How does a protein grip a surface where greasy methionine, isoleucine and aromatic side chains lie among lysines, arginines and exposed backbone? It has to cover the nonpolar parts without stranding the polar ones. That is the problem posed by our target, a bacterial helix-turn-helix domain-containing protein, and our binder is a nanobody.

Here is the target: MTTLKVGIADPEEMKARTMRIARGEEKAKAGDPKVWFASTESFARILSAPNREMLRIIAEQAPDSLDELAALTDRAKSNLSRTLKTMTGYGLIRMERDGRKLAPKLIHDRVVLELALNGRRQPSRRKETDHE

And here is the starting nanobody: QVQLVESGGGLVQAGGSLRLSCTASGRINLNYAMAWFRQAPGKEREFLATVILGFGSTYYMDSVKGRFTISRDKGKNTVYLQMDSLKPEDTAVYYCTAAHLSARRFEYWGQGTQVTVSS

In silico complex, binder last:
């Protein structure tokens, strides 16, 4: 199993990245996040305690259908379907066909969020002098 | 792979409007941006607008800002370009494109749809 690296990107940072991609100027870097969330709040909502418990159940009990997952989690199928679709969209899970059934599977067994608290300073138009 | 199919091009008089559609299929997800480019005869391809699928954020080049609107249908992997106040200078082949947010460039391209704006 592998680790998914995720990042939080504010709108201006993501705009700049997308513009570089449009101009063919983006440089792929080892260690770059594969998934970006717009905020820590949206990240936390997706990986809430109930949703992490659901993921643990998927990993440990390997339900073979949405019906079985609903029974194991005691959650409504419509809620699970919506949650699984969102998680598939972020690359946290995939739906795998086995015969005629679709079953959720983990893609990664770890998620790492790296937040730069003071490493994202925007350069000024003028050189700044160091003040002690 | 990602496959992209455009529709909605055609002939329109200056000042008119058109709405282009693009449907994506294959392994596209919220870690992608979809975008519109155009290419007029004898000119280089020009980026116009993009939407980031996971964020819903949109960005526009100044040349089309205020006249063109990019939007998406959340349920269908479909992106639209609403083009208003069209000018003869907007005549071009319009391409739907997509890129993973970790890619170096927009790597997936549709076949293009012709937009012709007459005087």
């Amino acid at each position: 199993m592998t680790t998914l690296k995720v990042g939080i990107a504010d709108p201006e940072e993501m705009k700049a990245r997308t513009m570089r991609i449009a101009r063919g100027e983006e440089k792929a870097k080892a260690g770059d996040p594969k998934v970006w969330f717009a905020s820590t709040e949206s990240f936390a909502r997706i990986l809430s305690a109930p949703n992490r418990e659901m993921l643990r159940i998927i990993a440990e009990q390997a339900p073979d259908s949405l019906d079985e997952l609903a029974a194991l989690t005691d959650r409504a199928k419509s809620n699970l379907s919506r949650t699984l679709k969102t998680m598939t969209g972020y690359g946290l899970i995939r739906m795998e066909r086995d015969g005629r059934k679709l079953a959720p599977k983990l893609i990664h067994d770890r998620v790492v969020l790296e937040l730069a608290l003071n490493g994202r300073r925007q350069p000024s138009r003028r050189k700044e002098t160091d003040h002690e | 792979q990602v496959q992209l199919v455009e529709s909605g091009g055609g002939l329109v008089q200056a000042g008119g409007s058109l709405r282009l559609s693009c449907t994506a299929s294959g392994r596209i997800n919220l870690n992608y941006a979809m975008a519109w480019f155009r290419q007029a005869p004898g000119k280089e391809r020009e980026f116009l607008a993009t939407v980031i699928l996971g964020f819903g954020s949109t960005y526009y080049m100044d040349s089309v800002k205020g006249r063109f609107t990019i939007s998406r249908d959340k349920g269908k992997n479909t992106v639209y370009l609403q083009m208003d106040s069209l000018k003869p200078e907007d005549t071009a082949v319009y391409y739907c494109t997509a890129a993973h947010l970790s890619a170096r460039r927009f790597e997936y391209w549709g076949q293009g749809t012709q937009v012709t704006v007459s005087s």

Every verdict on binding comes from a prediction, and the structures too are computed rather than measured. Numbering runs sequentially along each chain, with no antibody scheme. Each candidate is made from the best design so far, which we call the template.

## Candidate 1: two binding loops

We begin with p.Phe55Ile in CDR2 and p.Leu101Tyr in CDR3. Binder Phe55 lies against target Ala9, Met14, Trp36, Phe37 and Ala38. Binder Leu101 shares target Met14 and Trp36, and its backbone hydrogen-bonds to target Arg17.

The calculation strongly disfavors the pair and finds no reliable binding arrangement. Losing one ring or adding the other could spoil this nonpolar patch.

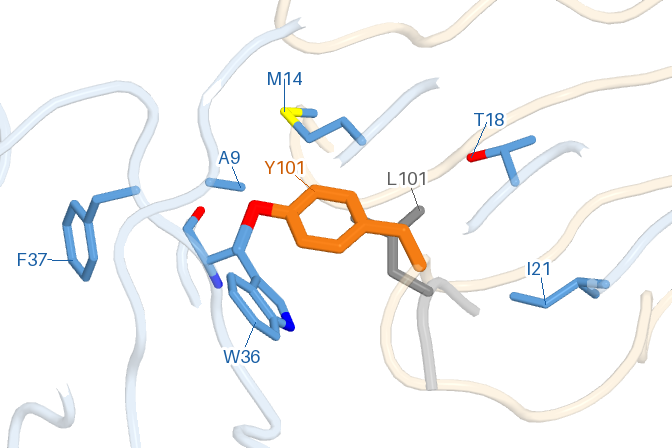
The p.Leu101Tyr site, with the old side chain gray, the new one orange, and target residues including Met14 and Trp36 blue. Each close-up shows one of several predicted models, with close polar atoms joined by dashes; the text counts only contacts that most of the models share.

## Candidate 2: smaller CDR2 residues

Next come p.Ile52Val and p.Tyr59Gly. The isoleucine touches target Met14, while the tyrosine rests on target Lys15 and hydrogen-bonds to the backbone of target Pro11.

Predicted binding is improved, and this becomes the template. Binder Val52 meets target Met14 and Thr18, while Gly59 only grazes the target. Binder Ala33 gains target Thr18, and binder Phe55 gains target Asp10 and Pro11. Less bulk may let the loop settle closer, though we cannot credit either mutation alone.

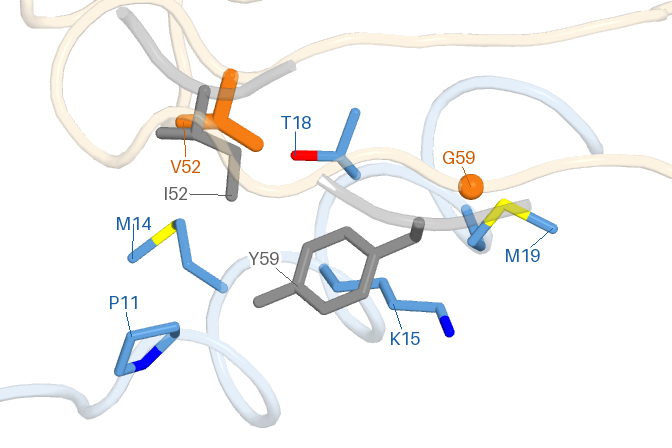
Mutations p.Tyr59Gly and p.Ile52Val beside target Pro11, Met14, Lys15 and Thr18.

## Candidate 3: one mutation per loop

Now consider p.Asn31Thr, p.Phe55Gln and p.Ala99Phe. In CDR1, Asn31 touches target Val35 and hydrogen-bonds to the backbone of target Tyr90. Binder Phe55 covers the patch around target Met14 and Trp36, and binder Ala99 brushes target Ile21.

The predicted effect is strongly negative, with no dependable model of the complex. A polar amide plausibly suits that patch poorly, but the other mutations could contribute.

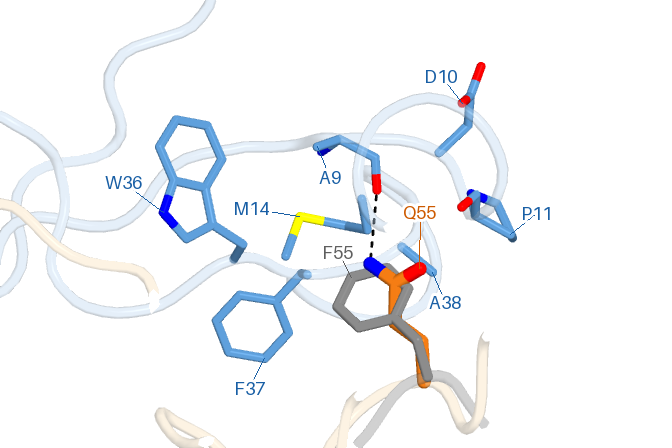
Mutation p.Phe55Gln among target Pro11, Met14, Trp36 and Phe37.

## Candidate 4: positions 30 and 50

Here we have p.Leu30Ile in CDR1 and p.Thr50Met in CDR2. The leucine sits against target Gly89, their backbones hydrogen-bonded, and the threonine contacts target Thr18.

Predicted binding is reduced. Binder Met50 spans target Lys15, Thr18 and Met19, but binder Ile30 trades target Gly89 for Tyr90, and the hydrogen bonds from binder positions 30 and 31 disappear. Branching near the backbone may shift CDR1 at a cost the longer methionine cannot repay.

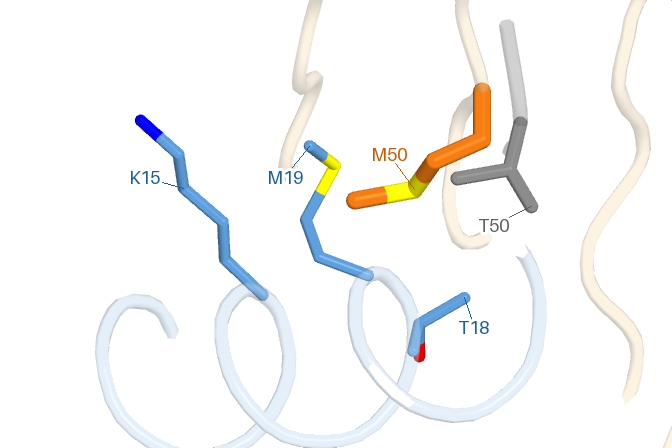
Mutation p.Thr50Met facing target Lys15, Thr18 and Met19.

## Candidate 5: along the target helix

This candidate combines p.Thr50Arg, p.Leu101Phe and p.Phe106Asn. The threonine meets target Thr18, the leucine meets target Met14, Arg17 and Trp36, and the CDR3 phenylalanine covers target Thr18, Ile21 and Ala22.

The trio is heavily disfavored by the calculation, which cannot place the binder with confidence. Positive charge near target Lys15, crowding at binder position 101 and lost nonpolar cover are all possible causes.

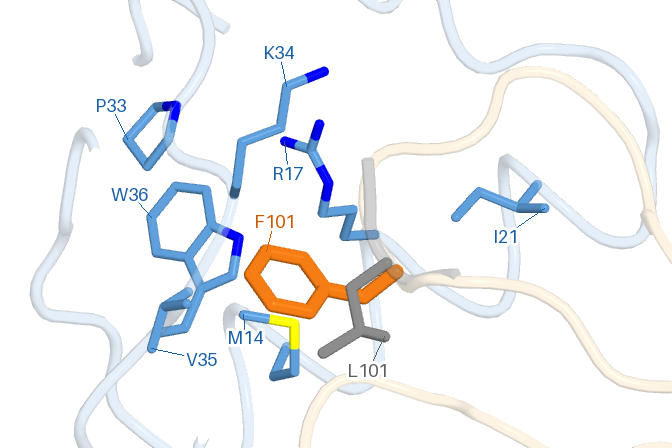
Mutation p.Leu101Phe, overlaid on the template's pose, near target Met14, Arg17, Ile21 and Trp36.

## Candidate 6: positions 52 and 99

What about p.Val52Thr with p.Ala99Gly? The valine lies on target Met14 and Thr18, and the alanine just reaches target Ile21.

Predicted binding is sharply reduced, and no convincing complex emerges. Threonine has nearly valine's shape but carries a hydroxyl, which may be costly to bury. Glycine might also loosen CDR3.

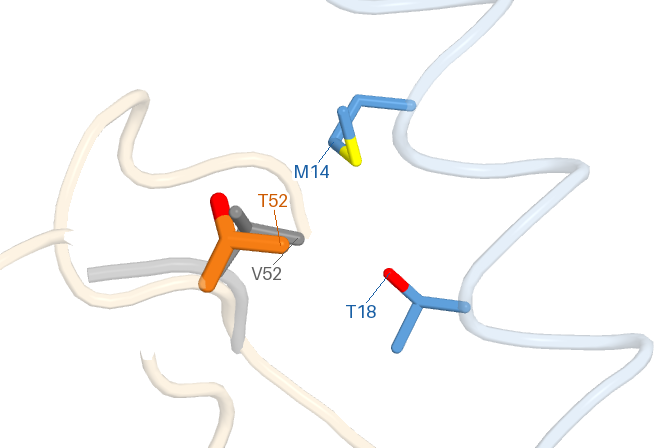
Mutation p.Val52Thr next to target Met14 and Thr18.

## Candidate 7: positions 52 and 101

We see p.Val52Thr again, now with p.Leu101Asp. Both original side chains touch target Met14, with the valine also on target Thr18 and the leucine on target Trp36.

There is a large negative predicted effect, without a trustworthy structure to inspect. A hydroxyl and a carboxylate would probably shed water here for little in return. Because the threonine again has a companion, its own cost remains unknown.

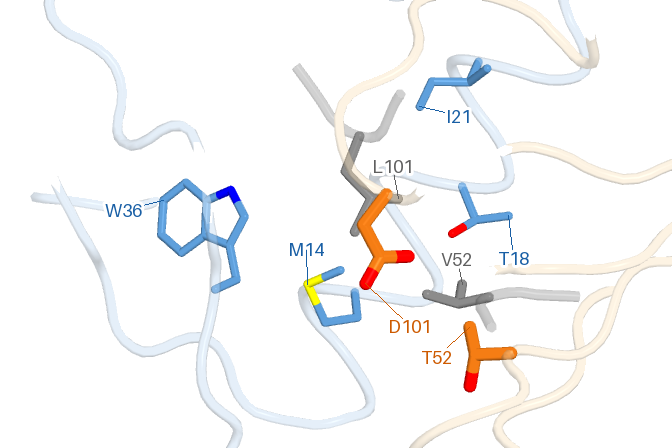
Mutations p.Leu101Asp and p.Val52Thr with target Met14, Thr18, Ile21 and Trp36.

## Candidate 8: positions 55 and 104

Take p.Phe55Met and p.Arg104Tyr. The phenylalanine contacts target Ala9 through Pro11, Met14, and Trp36 through Ala38. The CDR3 arginine touches target Ala28 and hydrogen-bonds to its backbone.

The calculation disfavors this candidate. Binder Met55 keeps target Pro11, Met14, Trp36 and Ala38 but loses the rest. Binder Tyr104 lies along target Glu26 through Ala28, hydrogen-bonding to target Asp32 and the target Lys29 backbone, while binder His100 loses its bond to target Lys34. The new loop contacts apparently fail to offset the losses.

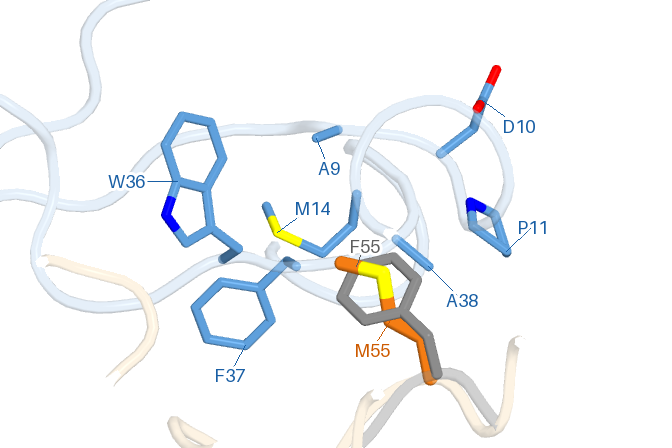
Mutation p.Phe55Met amid target Ala9, Met14, Trp36 and Phe37.

## Candidate 9: positions 29, 30 and 50

Now p.Asn29Phe joins p.Leu30Ile and p.Thr50Met. In the template, Asn29 and Leu30 both touch target Gly89, the leucine adding a backbone hydrogen bond, and Thr50 meets target Thr18.

This combination is favored by the calculation, and all three mutations carry forward. Binder Phe29 rests on target Lys85 and Gly89, Ile30 on target Thr86, Gly89 and Tyr90, and Met50 on target Lys15, Thr18 and Met19. Binder Asn31 moves its hydrogen bond to the backbone of target Trp36.

Only Phe29 separates this binder from candidate 4, so in this background it makes the difference. Its ring may steady CDR1 against the target helix.

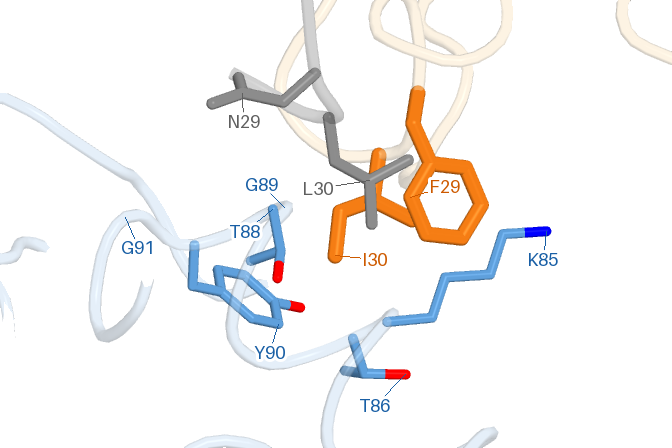
Mutations p.Leu30Ile and p.Asn29Phe alongside target Lys85, Thr86, Gly89 and Tyr90.

## Candidate 10: positions 31, 55 and 57

The mutations are p.Asn31His, p.Phe55Leu and p.Ser57Ala. The asparagine and the CDR2 serine hydrogen-bond to the target backbone at Trp36 and Pro11, respectively, and the phenylalanine contacts both of those residues and their neighbors.

Predicted binding is greatly reduced, and the binder's placement becomes uncertain. Disturbing two hydrogen bonds while removing the ring may take away too much support at once.

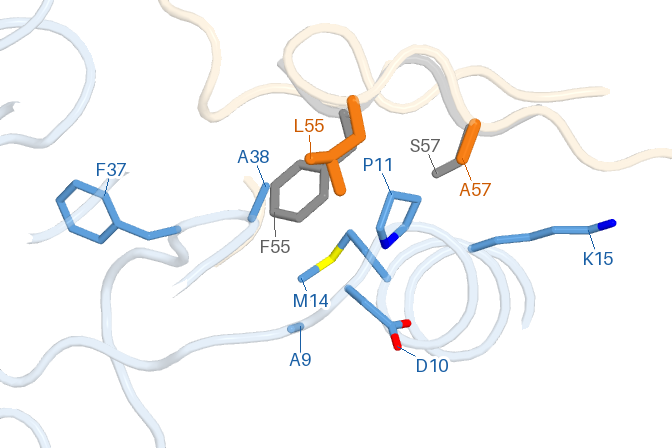
Mutations p.Phe55Leu and p.Ser57Ala, overlaid on the template's pose, near target Pro11, Met14, Lys15 and Phe37.

## Candidate 11: exchanging rings in CDR2

Here p.Phe55Leu accompanies p.Gly59Tyr. The phenylalanine occupies its patch around target Met14 and Trp36, while the glycine skims target Lys15 and Met19.

The calculation strongly disfavors the exchange and offers no credible pose. The starting binder accommodates Tyr59, so suspicion falls on the leucine, which lacks a flat aromatic face. Still, tyrosine may fit differently in this template.

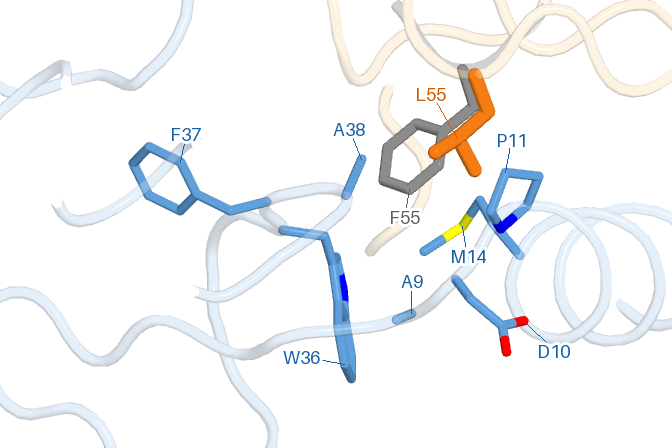
Mutation p.Phe55Leu with target Pro11, Met14, Trp36 and Phe37.

## Candidate 12: positions 30 and 52

We turn to p.Ile30Leu and p.Val52Ser. The isoleucine contacts target Thr86, Gly89 and Tyr90, and the valine contacts target Met14 and Thr18.

The predicted effect is negative and large. Binder Leu30 retains only target Tyr90, binder Ser52 makes no consistent contact, and binder Phe55 loses target Asp10 and Trp36. Together with the threonine candidates, this suggests that a nonpolar residue at position 52 helps seat CDR2.

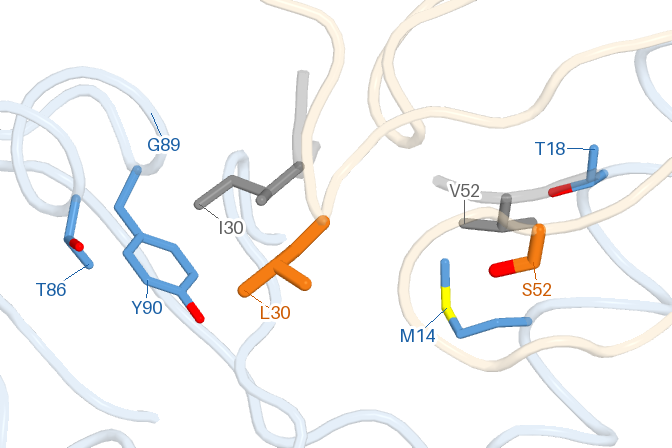
Mutations p.Ile30Leu and p.Val52Ser with target Met14, Thr18, Gly89 and Tyr90.

## Candidate 13: branched residues in CDR3

Consider p.Ala103Ile and p.Phe106Val. The alanine lightly touches target Ile21, and the phenylalanine leans on target Ile21 and Ala22.

This pair leaves predicted binding much reduced. Binder Ile103 still only grazes target Ile21, and binder Val106 has no stable partner. Valine is probably too short to reach the helix, though isoleucine's bulk could also matter.

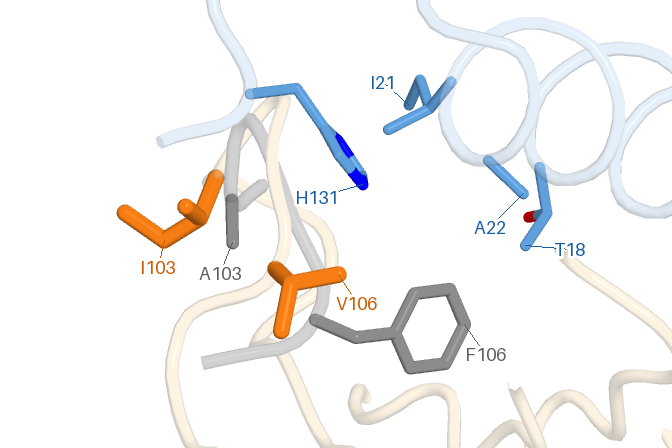
Mutations p.Phe106Val and p.Ala103Ile opposite target Thr18, Ile21 and Ala22.

## Candidate 14: moving an arginine

Next are p.Thr58Arg in CDR2 and p.Arg104Gly in CDR3. The threonine scarcely meets target Lys15, and the outgoing arginine rests on target Ala28.

The predicted effect is positive, so both mutations enter the template. Yet binder Arg58 merely brushes target Lys15, binder Gly104 skims target Ile21 and Glu26 through Ala28, and binder Phe55 loses target Asp10. The contacts do not explain this gain.

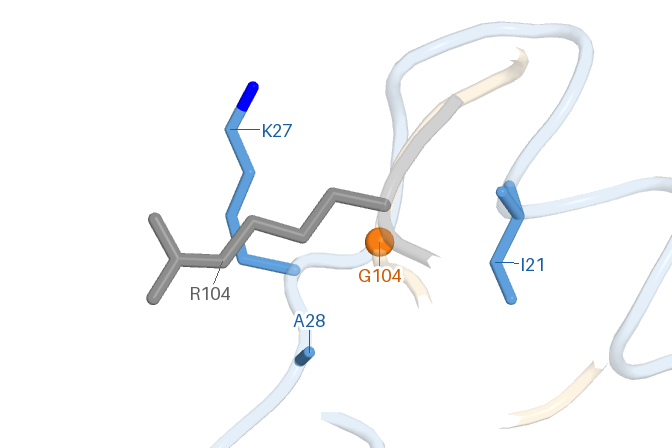
Mutation p.Arg104Gly near target Ile21, Lys27 and Ala28.

## Candidate 15: positions 29 and 105

Now we pair p.Phe29Asn with p.Arg105Leu. The phenylalanine touches target Gly89, and the CDR3 arginine has marginal contact with target Ile21.

The candidate is disfavored by the calculation. Both replacements keep those contacts, but binder Asn31 stops packing against target Trp36, even as binder Phe55 gains target Asp10 and Pro11. That fits the idea that Phe29 supports the binder's CDR1, although the leucine may share responsibility.

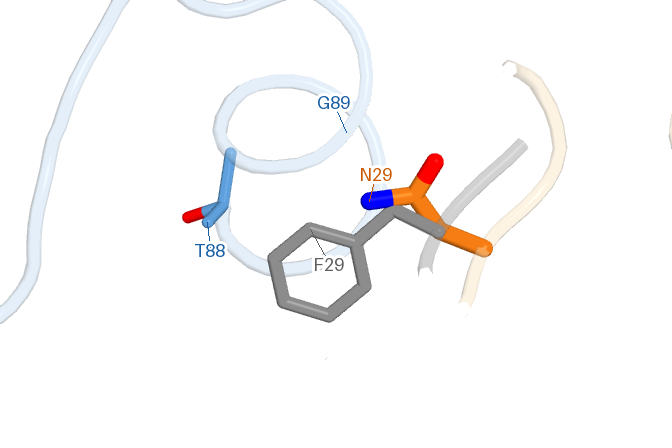
Mutation p.Phe29Asn beside target Thr88 and Gly89.

## What the predictions favor

The best design overall is candidate 14, with predicted binding greatly improved over the start and a confidently modelled interface. It carries p.Asn29Phe, p.Leu30Ile, p.Thr50Met, p.Ile52Val, p.Thr58Arg, p.Tyr59Gly and p.Arg104Gly.

Its sequence is: QVQLVESGGGLVQAGGSLRLSCTASGRIFINYAMAWFRQAPGKEREFLAMVVLGFGSRGYMDSVKGRFTISRDKGKNTVYLQMDSLKPEDTAVYYCTAAHLSAGRFEYWGQGTQVTVSS

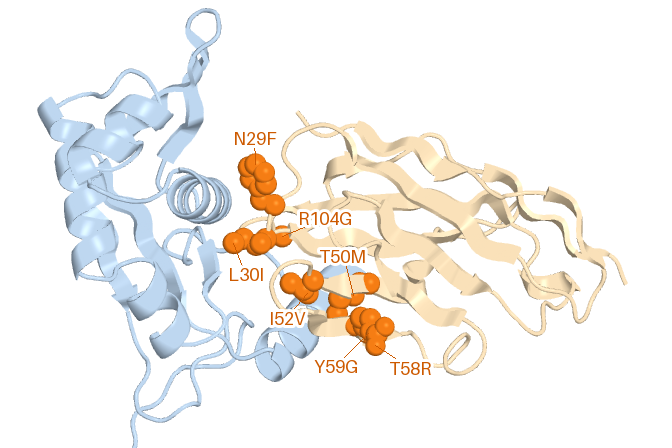
The whole final complex, with the target pale blue, the binder pale orange and side chains that differ from the start as orange spheres.

So what does this target want? The predictions favor a nonpolar center, with binder Phe55, Val52 and Leu101 around target Met14, and the phenylalanine and leucine also on target Trp36. They favor hydrophobic cover from binder Met50, Phe47 and Phe106 along the target helix from Lys15 to Ala22. Near target Gly89, they favor an aromatic Phe29 when the binder carries Ile30 and Met50. Binder Asn31 and Ser57 supply hydrogen bonds to the target backbone, while glycine suffices at binder positions 59 and 104.

Since the mutations come in groups, the cautions are inferences. The predictions argue against removing the binder's rings at 55 or 106, making position 52 polar, or putting an aromatic or charged side chain at 101.